Reading a nanobody interface on a CbrC family protein

A helical phenylalanine stands out on the CbrC family protein from Hujiaoplasma nucleasis, touched by several side chains of the starting nanobody in an otherwise largely acidic site. Every structure and binding outcome here is computed; nothing was measured.

Target sequence: MQKHFSTKKRYLTDDEKRKRAIEFNEFCLDIEKVDVEEFVKSDIFDETIELKCLDCGFQEEIDYDIVSECWDTFMSDYPVSYCLKCNTSDVVPLDVYNRLKK

Starting nanobody: QVQLVEYGGGSVQAGGYLRLSCVASGSFFSLYIVGWYRQAPGKERELVASINSGGITEYADSVKGRFTISRDNAKNTVYLQMNSLKPEDTAVYYCAARYSPRSSNTYWGQGTQVTVSS

A model of the two together, with the target as the first chain:
């Protein structure tokens, strides 16, 4: 898939992964629990994306995994979401915002 | 990132009630698992209640039947209704949110003090 926007990544150490899995398992339902050592073996990083509202300019940094899960790639080449400040459906990645406003 | 602010703390006599609110900033808060934690002086922080994106809840044994967690996604807010309060419920209460262990850290509010006097 061709990306029209960028994300920020930070890779986790094994110790960070283990702590995260243990903390998640305390937090979640039993059916949602992950196997801690299998999680540590996986290639996991924190990834975020800057989003900005085309209408009001409100900007926020959001976890990319959740943005990508909500993204209907059939409907657009980039994520589009609601703006909490002005209740429009015009929030786009910052790279897209800059391209559209230039 | 998600920013969380707790409201509704205060002082109440034993047997009373309080309702805490966790108000979030962030476009996708409705998809996060949200939990209320508490920490009394000299004690470890403990999970009190949690609610997932589908509305399924869990409670610590010490609060079952007395506390109710709920969410209002239109308001980007999670509530903790605390009934039949006891002095041992006295603590700083924090809300926390996490989407998935793969994708994000846990986000924490600054906390709100709840004090229950006998």
């Amino acid at each position: 898939m061709q990306k029209h926007f960028s994300t920020k990544k930070r890779y986790l150490t094994d110790d960070e992964k283990r702590k995260r899995a243990i903390e998640f398992n305390e937090f979640c339902l039993d059916i949602e629990k992950v196997d801690v050592e299998e999680f540590v073996k996986s290639d996991i990083f924190d990834e975020t994306i800057e989003l900005k509202c085309l209408d009001c300019g409100f900007q926020e940094e959001i976890d990319y995994d959740i943005v990508s899960e909500c993204w209907d790639t059939f409907m657009s080449d980039y994520p589009v979401s609601y703006c909490l400040k002005c209740n429009t459906s015009d929030v786009v990645p910052l790279d897209v915002y800059n391209r559209l406003k230039k | 990132q998600v920013q969380l602010v707790e409201y509704g703390g205060g002082s109440v006599q034993a047997g009373g009630y309080l309702r805490l609110s966790c108000v979030a900033s962030g476009s996708f808060f409705s998809l996060y698992i949200v939990g209320w934690y508490r920490q009394a002086p000299g004690k470890e922080r403990e999970l009190v209640a949690s609610i997932n994106s589908g509305g399924i809840t869990e409670y610590a044994d010490s609060v079952k039947g007395r506390f109710t967690i709920s969410r209002d996604n239109a308001k980007n807010t999670v509530y903790l209704q605390m009934n039949s309060l006891k002095p041992e419920d006295t603590a700083v209460y924090y809300c926390a949110a996490r989407y998935s262990p793969r994708s994000s850290n846990t986000y924490w509010g600054q906390g709100t003090q709840v004090t229950v006097s006998s």

That phenylalanine is the target's Phe27. Numbering is sequential along each chain, without an antibody scheme. Mutations always belong to the binder, and each round is compared with the current lead, initially the starting design.

Ser104 in CDR3 rests against the target's Asp63. Does Ser104 to Val increase predicted binding, decrease it or leave it unchanged? It is about unchanged, so the lead stays. Valine adds contact with the target's Asp46 and a backbone hydrogen bond to Asp63, perhaps offset by binder Ser103 leaving target Asp65.

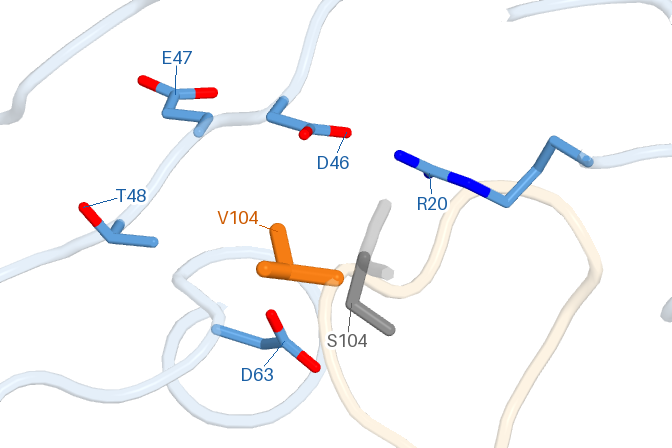
Ser104 to Val near target Asp46 and Asp63, with the old side chain gray, the new one orange and target residues blue. Each close-up shows one of several predicted models, with close polar atoms joined by dashes; the text counts only contacts that most of the models share.

Gly35 in CDR1 has no steady contact, while in CDR3 Pro101 touches target Phe24 and Phe39, and Tyr107 hydrogen-bonds to Asp63. Do Gly35 to Tyr, Pro101 to Thr and Tyr107 to Thr weaken or strengthen predicted binding? They weaken it. No reliable complex emerges, and the blame cannot be divided.

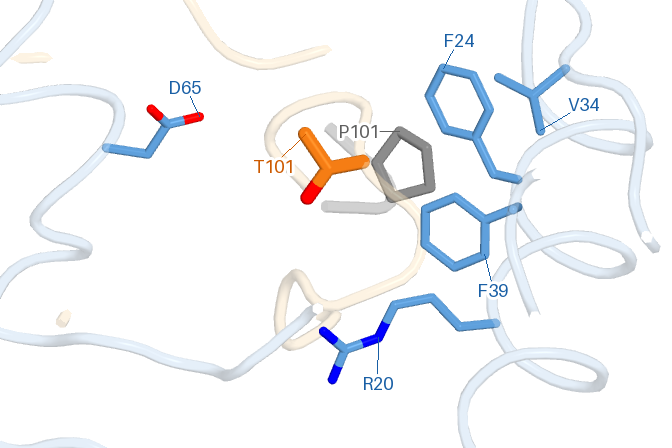
Pro101 to Thr, laid onto the earlier pose, near target Phe24 and Phe39.

Phe28 in CDR1 lies against target Ile62, Ile66, Val67 and Cys70, while Arg102 in CDR3 only grazes the area around Phe39. Would a variant with Phe28 to Tyr and Arg102 to Phe be preferred? Yes, it is predicted to bind better and becomes the lead. Tyr28 keeps the same neighbors, Phe102 settles against Phe39, and binder Tyr37 and Ala96 gain target Glu26 and Phe27, respectively. Aromatic packing may help, though neither mutation is tested alone.

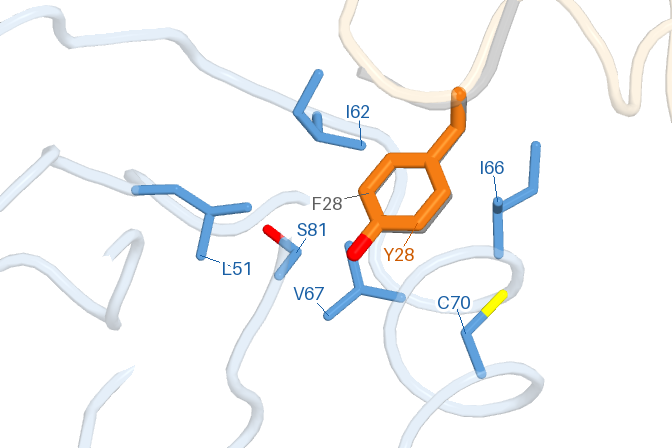
Phe28 to Tyr beside target Ile62, Ile66, Val67 and Cys70.

Tyr32 in CDR1 hydrogen-bonds to target Asp63 and touches Ile66, Pro101 meets Arg20, Phe24 and Phe39, and Phe102 meets Phe39. Is it correct that Tyr32 to His, Pro101 to Val and Phe102 to Leu outperform the lead? No, they are predicted to underperform. Val101 and Leu102 find hydrophobic partners, but His32 loses Asp63 and the binder shifts, breaking bonds to target Glu60 and Glu61. Those losses may outweigh the gains.

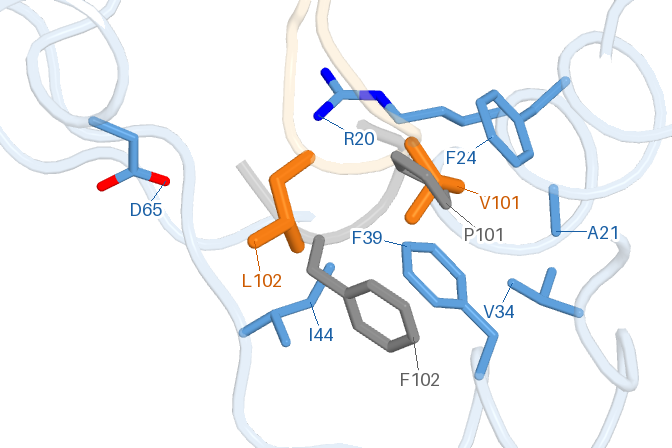
Pro101 to Val and Phe102 to Leu near target Arg20, Phe24, Phe39 and Ile44.

Ala96 in CDR3 sits against target Phe27. Does Ala96 to Arg lose or gain predicted affinity? It loses a great deal, and no dependable binding position is found. A long, charged side chain probably cannot fit where a methyl group meets the ring.

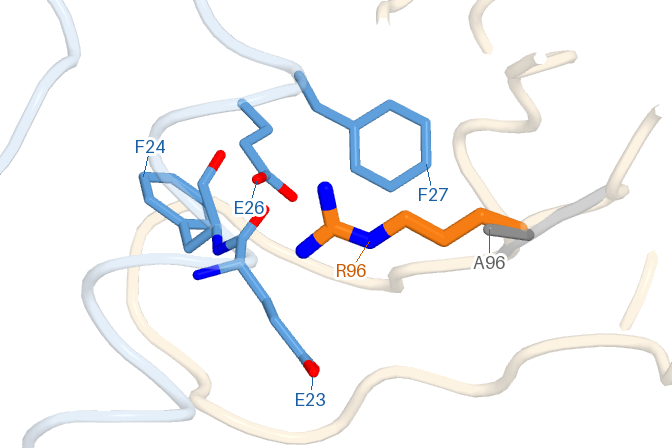
Ala96 to Arg, laid onto the earlier pose, near target Glu26 and Phe27.

Tyr107 both touches and hydrogen-bonds to target Asp63. Were the binder to carry Tyr107 to Ile, how would it fare? Likely worse than the lead, with its modelled placement uncertain. Isoleucine has neither the ring nor the hydroxyl that seem to suit this carboxylate.

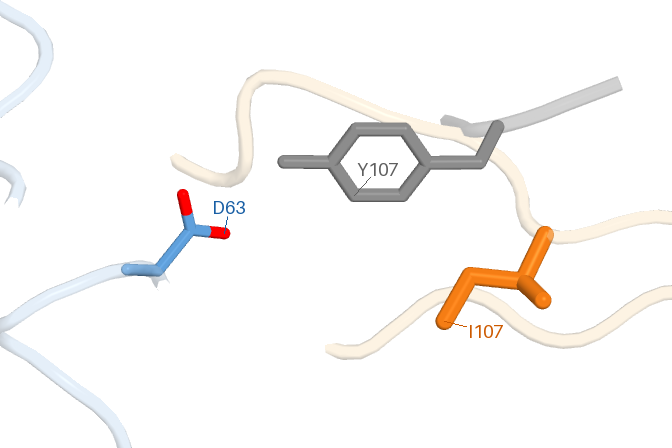
Tyr107 to Ile beside target Asp63.

Arg98 in CDR3 lies along target Phe24, Phe27 and Cys28, and Phe102 touches Phe39. How would you classify the effect of Arg98 to Glu with Phe102 to Asp? Predicted binding is greatly decreased, with no credible complex. Carboxylates plausibly suit neither the aromatic rings nor their acidic surroundings.

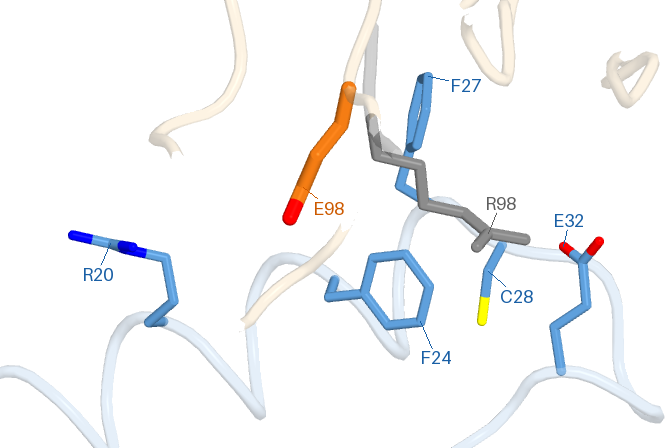
Arg98 to Glu near target Phe24, Phe27, Cys28 and Glu32.

Ser27 in CDR1 hydrogen-bonds to target Glu60, and Tyr99 in CDR3 covers Asp65 and Ile66. Do Ser27 to Thr and Tyr99 to His weaken or strengthen the modelled interaction? They weaken it. Yet Thr27 retains the Glu60 bonds, and His99 keeps Ile66 while bonding to Asp65 and Glu69, so the contacts do not explain the decline.

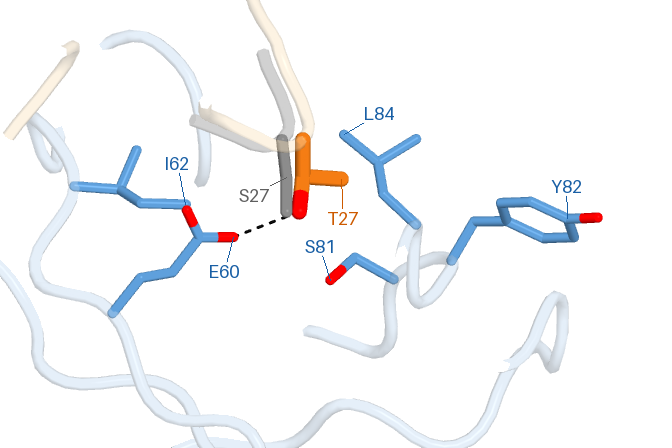
Ser27 to Thr near target Glu60 and Ile62.

In CDR3, Tyr99 covers target Asp65 and Ile66, Asn105 hydrogen-bonds to Arg20, and Thr106 touches Phe27. Would Tyr99 to Leu, Asn105 to Tyr and Thr106 to Ile be preferred? No, the lead is predicted to bind far better. The variant cannot be placed reliably, perhaps because the loop becomes too greasy for its charged neighbors.

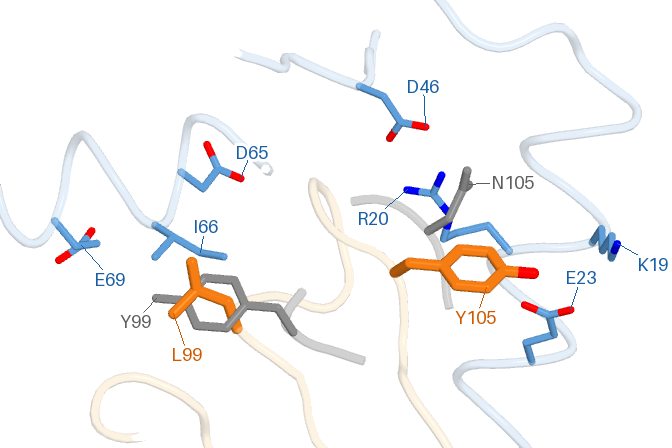
Tyr99 to Leu and Asn105 to Tyr near target Arg20, Asp65 and Ile66.

Pro101 nestles among target Arg20, Phe24 and Phe39, and Ser104 touches Asp63. Is it correct that Pro101 to Leu with Ser104 to Val outperforms the lead? No, it is expected to underperform. Leu101 also reaches target Val34 and Val104 meets Asp46, but the binder shifts and Ser27 releases Glu60. Since Val104 was neutral in the starting design, suspicion falls on the bulkier leucine.

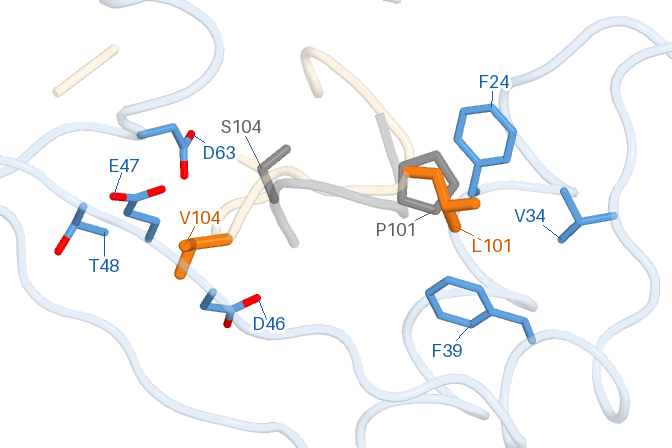
Pro101 to Leu and Ser104 to Val near target Phe24, Val34, Phe39 and Asp63.

Ser104 still rests on target Asp63. Does Ser104 to Gly lose or gain predicted affinity? It loses heavily, leaving no trustworthy complex. Valine was tolerated earlier, so the likely problem is a missing side chain or a floppier loop, rather than the lost hydroxyl.

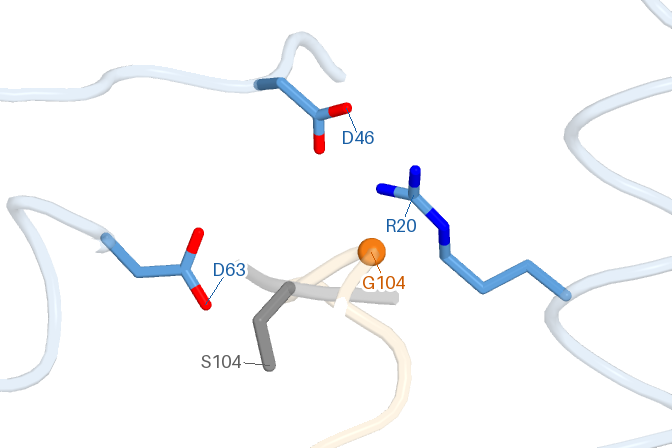
Ser104 to Gly near target Arg20, Asp46 and Asp63.

Tyr28 covers the target's hydrophobic patch around Ile66, while in CDR3 Ser103 bonds to Asp65 and Tyr107 to Asp63. How would Tyr28 to His, Ser103 to Thr and Tyr107 to Leu fare? Likely worse, and the model finds no convincing arrangement. Leu107 echoes the isoleucine result, though the smaller, more polar His28 may contribute.

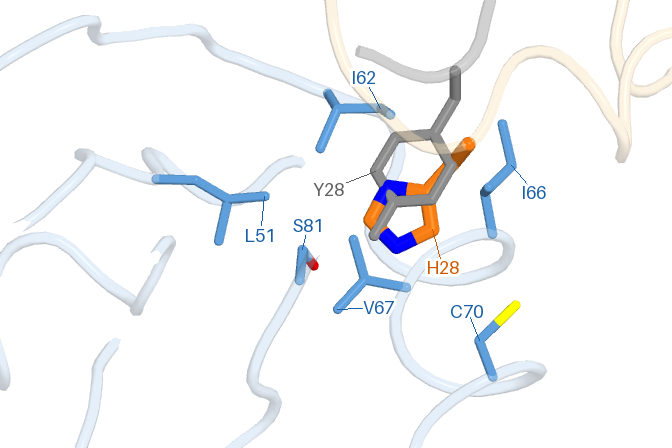
Tyr28 to His beside target Ile62, Ile66, Val67 and Cys70.

Arg98 spans target Phe24, Phe27 and Cys28, and Pro101 meets Arg20, Phe24 and Phe39. Do Arg98 to Phe and Pro101 to Asp increase predicted binding, decrease it or leave it unchanged? They decrease it. Phe98 keeps Phe24 and Phe27, but Asp101 holds no steady contact, probably because a charge fits poorly among aromatic rings.

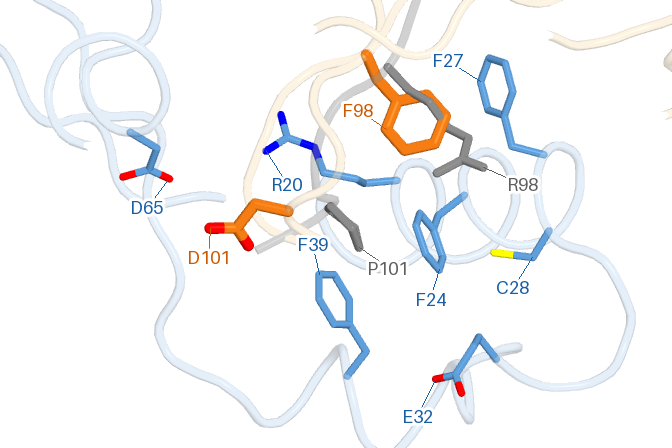
Arg98 to Phe and Pro101 to Asp near target Phe24, Phe27 and Phe39.

Ser103 touches and hydrogen-bonds to target Asp65. Does Ser103 to Arg weaken or strengthen predicted binding? It strengthens it, and the variant becomes the lead. Arginine bonds to the backbone of target Asp43 and leans on Phe45 and Asp65. The backbones of binder Phe102 and Arg103 also pair with target Phe45 and Glu47, suggesting that the long, positive side chain draws the loop onto this acidic strand.

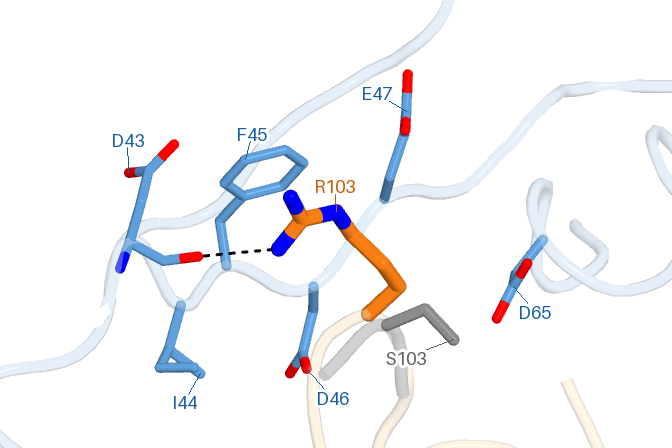
Ser103 to Arg near target Asp43, Phe45, Glu47 and Asp65.

Asn105 hydrogen-bonds to target Arg20. Would Asn105 to Gln be preferred? No, the lead is predicted to bind far better. Glutamine merely brushes Arg20 and Asp46, and binder Pro101 and Phe102 lose contacts too. The extra methylene seems to unsettle this version of the loop.

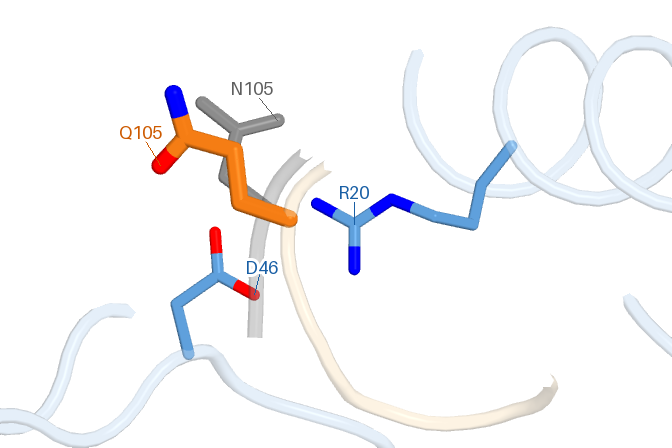
Asn105 to Gln near target Arg20 and Asp46.

In CDR3, Ser100 grazes target Asp65, Asn105 bonds to Arg20, and Thr106 now lacks a steady partner. Is it correct that Ser100 to Asn, Asn105 to Gln and Thr106 to Ser outperform the lead? Yes, in the prediction they do, and all are carried forward. Asn100 bonds to Asp65, Ser106 touches Phe27, and binder Arg98 and Trp108 engage target Glu32 and Glu23, respectively. Gln105 still makes little contact and was costly alone, so one or both companions apparently compensate.

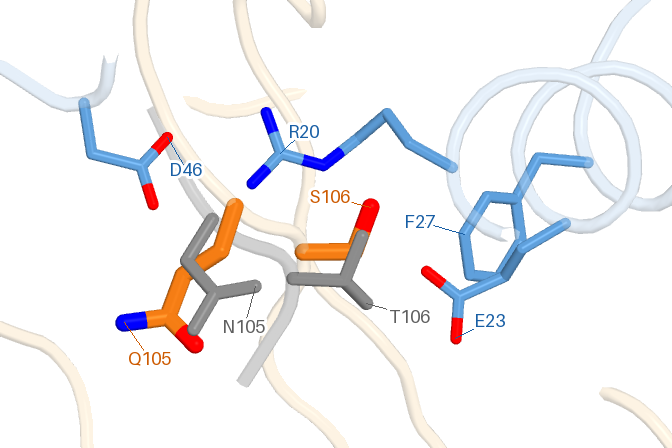
Asn105 to Gln and Thr106 to Ser near target Arg20, Phe27 and Asp46.

Ser27 bonds to target Glu60, and Pro101 sits among Arg20, Phe24 and Phe39. Do Ser27 to Gly and Pro101 to Ser lose or gain predicted affinity? They lose a great deal, and the binding arrangement becomes doubtful. Both mutations add flexibility and trim a contacting side chain, so either could be responsible.

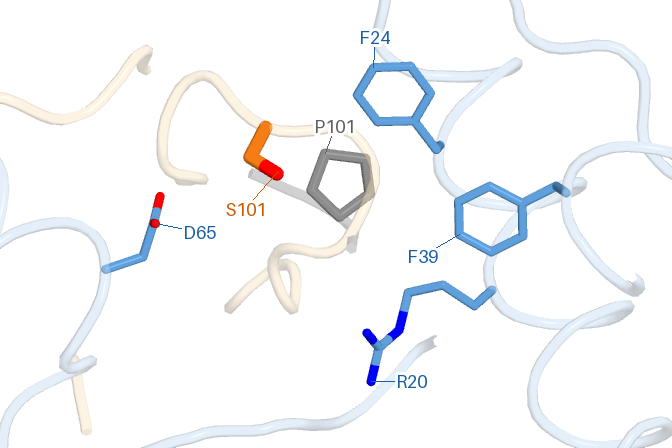
Pro101 to Ser, laid onto the earlier pose, near target Arg20, Phe24 and Phe39.

Asn100 bonds to target Asp65, while Gln105 skims Arg20 and Asp46. How would Asn100 to Lys with Gln105 to Asn fare? Likely far worse. Lys100 forms a salt bridge with target Glu69 and Asn105 regains Arg20, but the Asp65 bond disappears, as do binder Arg98's bridge to Glu32 and Pro101's bond to Arg20. The new contacts may come at the expense of the loop's overall fit.

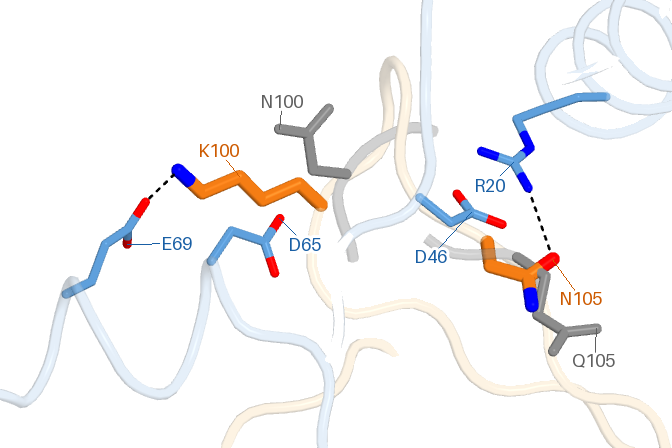
Asn100 to Lys and Gln105 to Asn near target Arg20, Asp65 and Glu69.

The best design carries Tyr28, Asn100, Phe102, Arg103, Gln105 and Ser106. It is predicted to bind far better than the start, with a confidently modelled interface.

Final nanobody: QVQLVEYGGGSVQAGGYLRLSCVASGSYFSLYIVGWYRQAPGKERELVASINSGGITEYADSVKGRFTISRDNAKNTVYLQMNSLKPEDTAVYYCAARYNPFRSQSYWGQGTQVTVSS

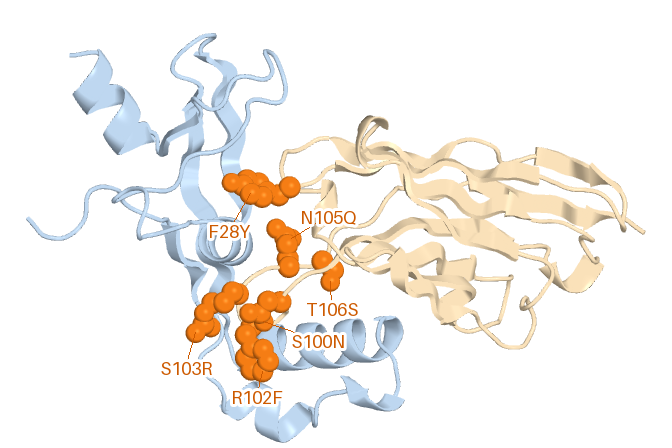
The final complex, with the target pale blue, the binder pale orange and side chains that differ from the start as orange spheres.

The predictions favor covering the target's hydrophobic patches: an aromatic ring at binder position 28 against Ile62, Ile66, Val67 and Cys70, and Pro101 and Phe102 against the surface around Phe24 and Phe39. Target Phe27 appears to want a small residue at 96, with Arg98 alongside. The acidic rim favors hydrogen-bond donors, with binder Ser27 at Glu60, Tyr32 and Tyr107 at Asp63, Asn100 at Asp65, and Arg103 reaching Asp43.

They disfavor arginine at 96, glycine at 104, aliphatic residues at 107 and acids facing the aromatic patch. Every variant lacking Pro101 is predicted to be worse, though each carries other mutations too, and the best choice at 105 seems to depend on the rest of the loop.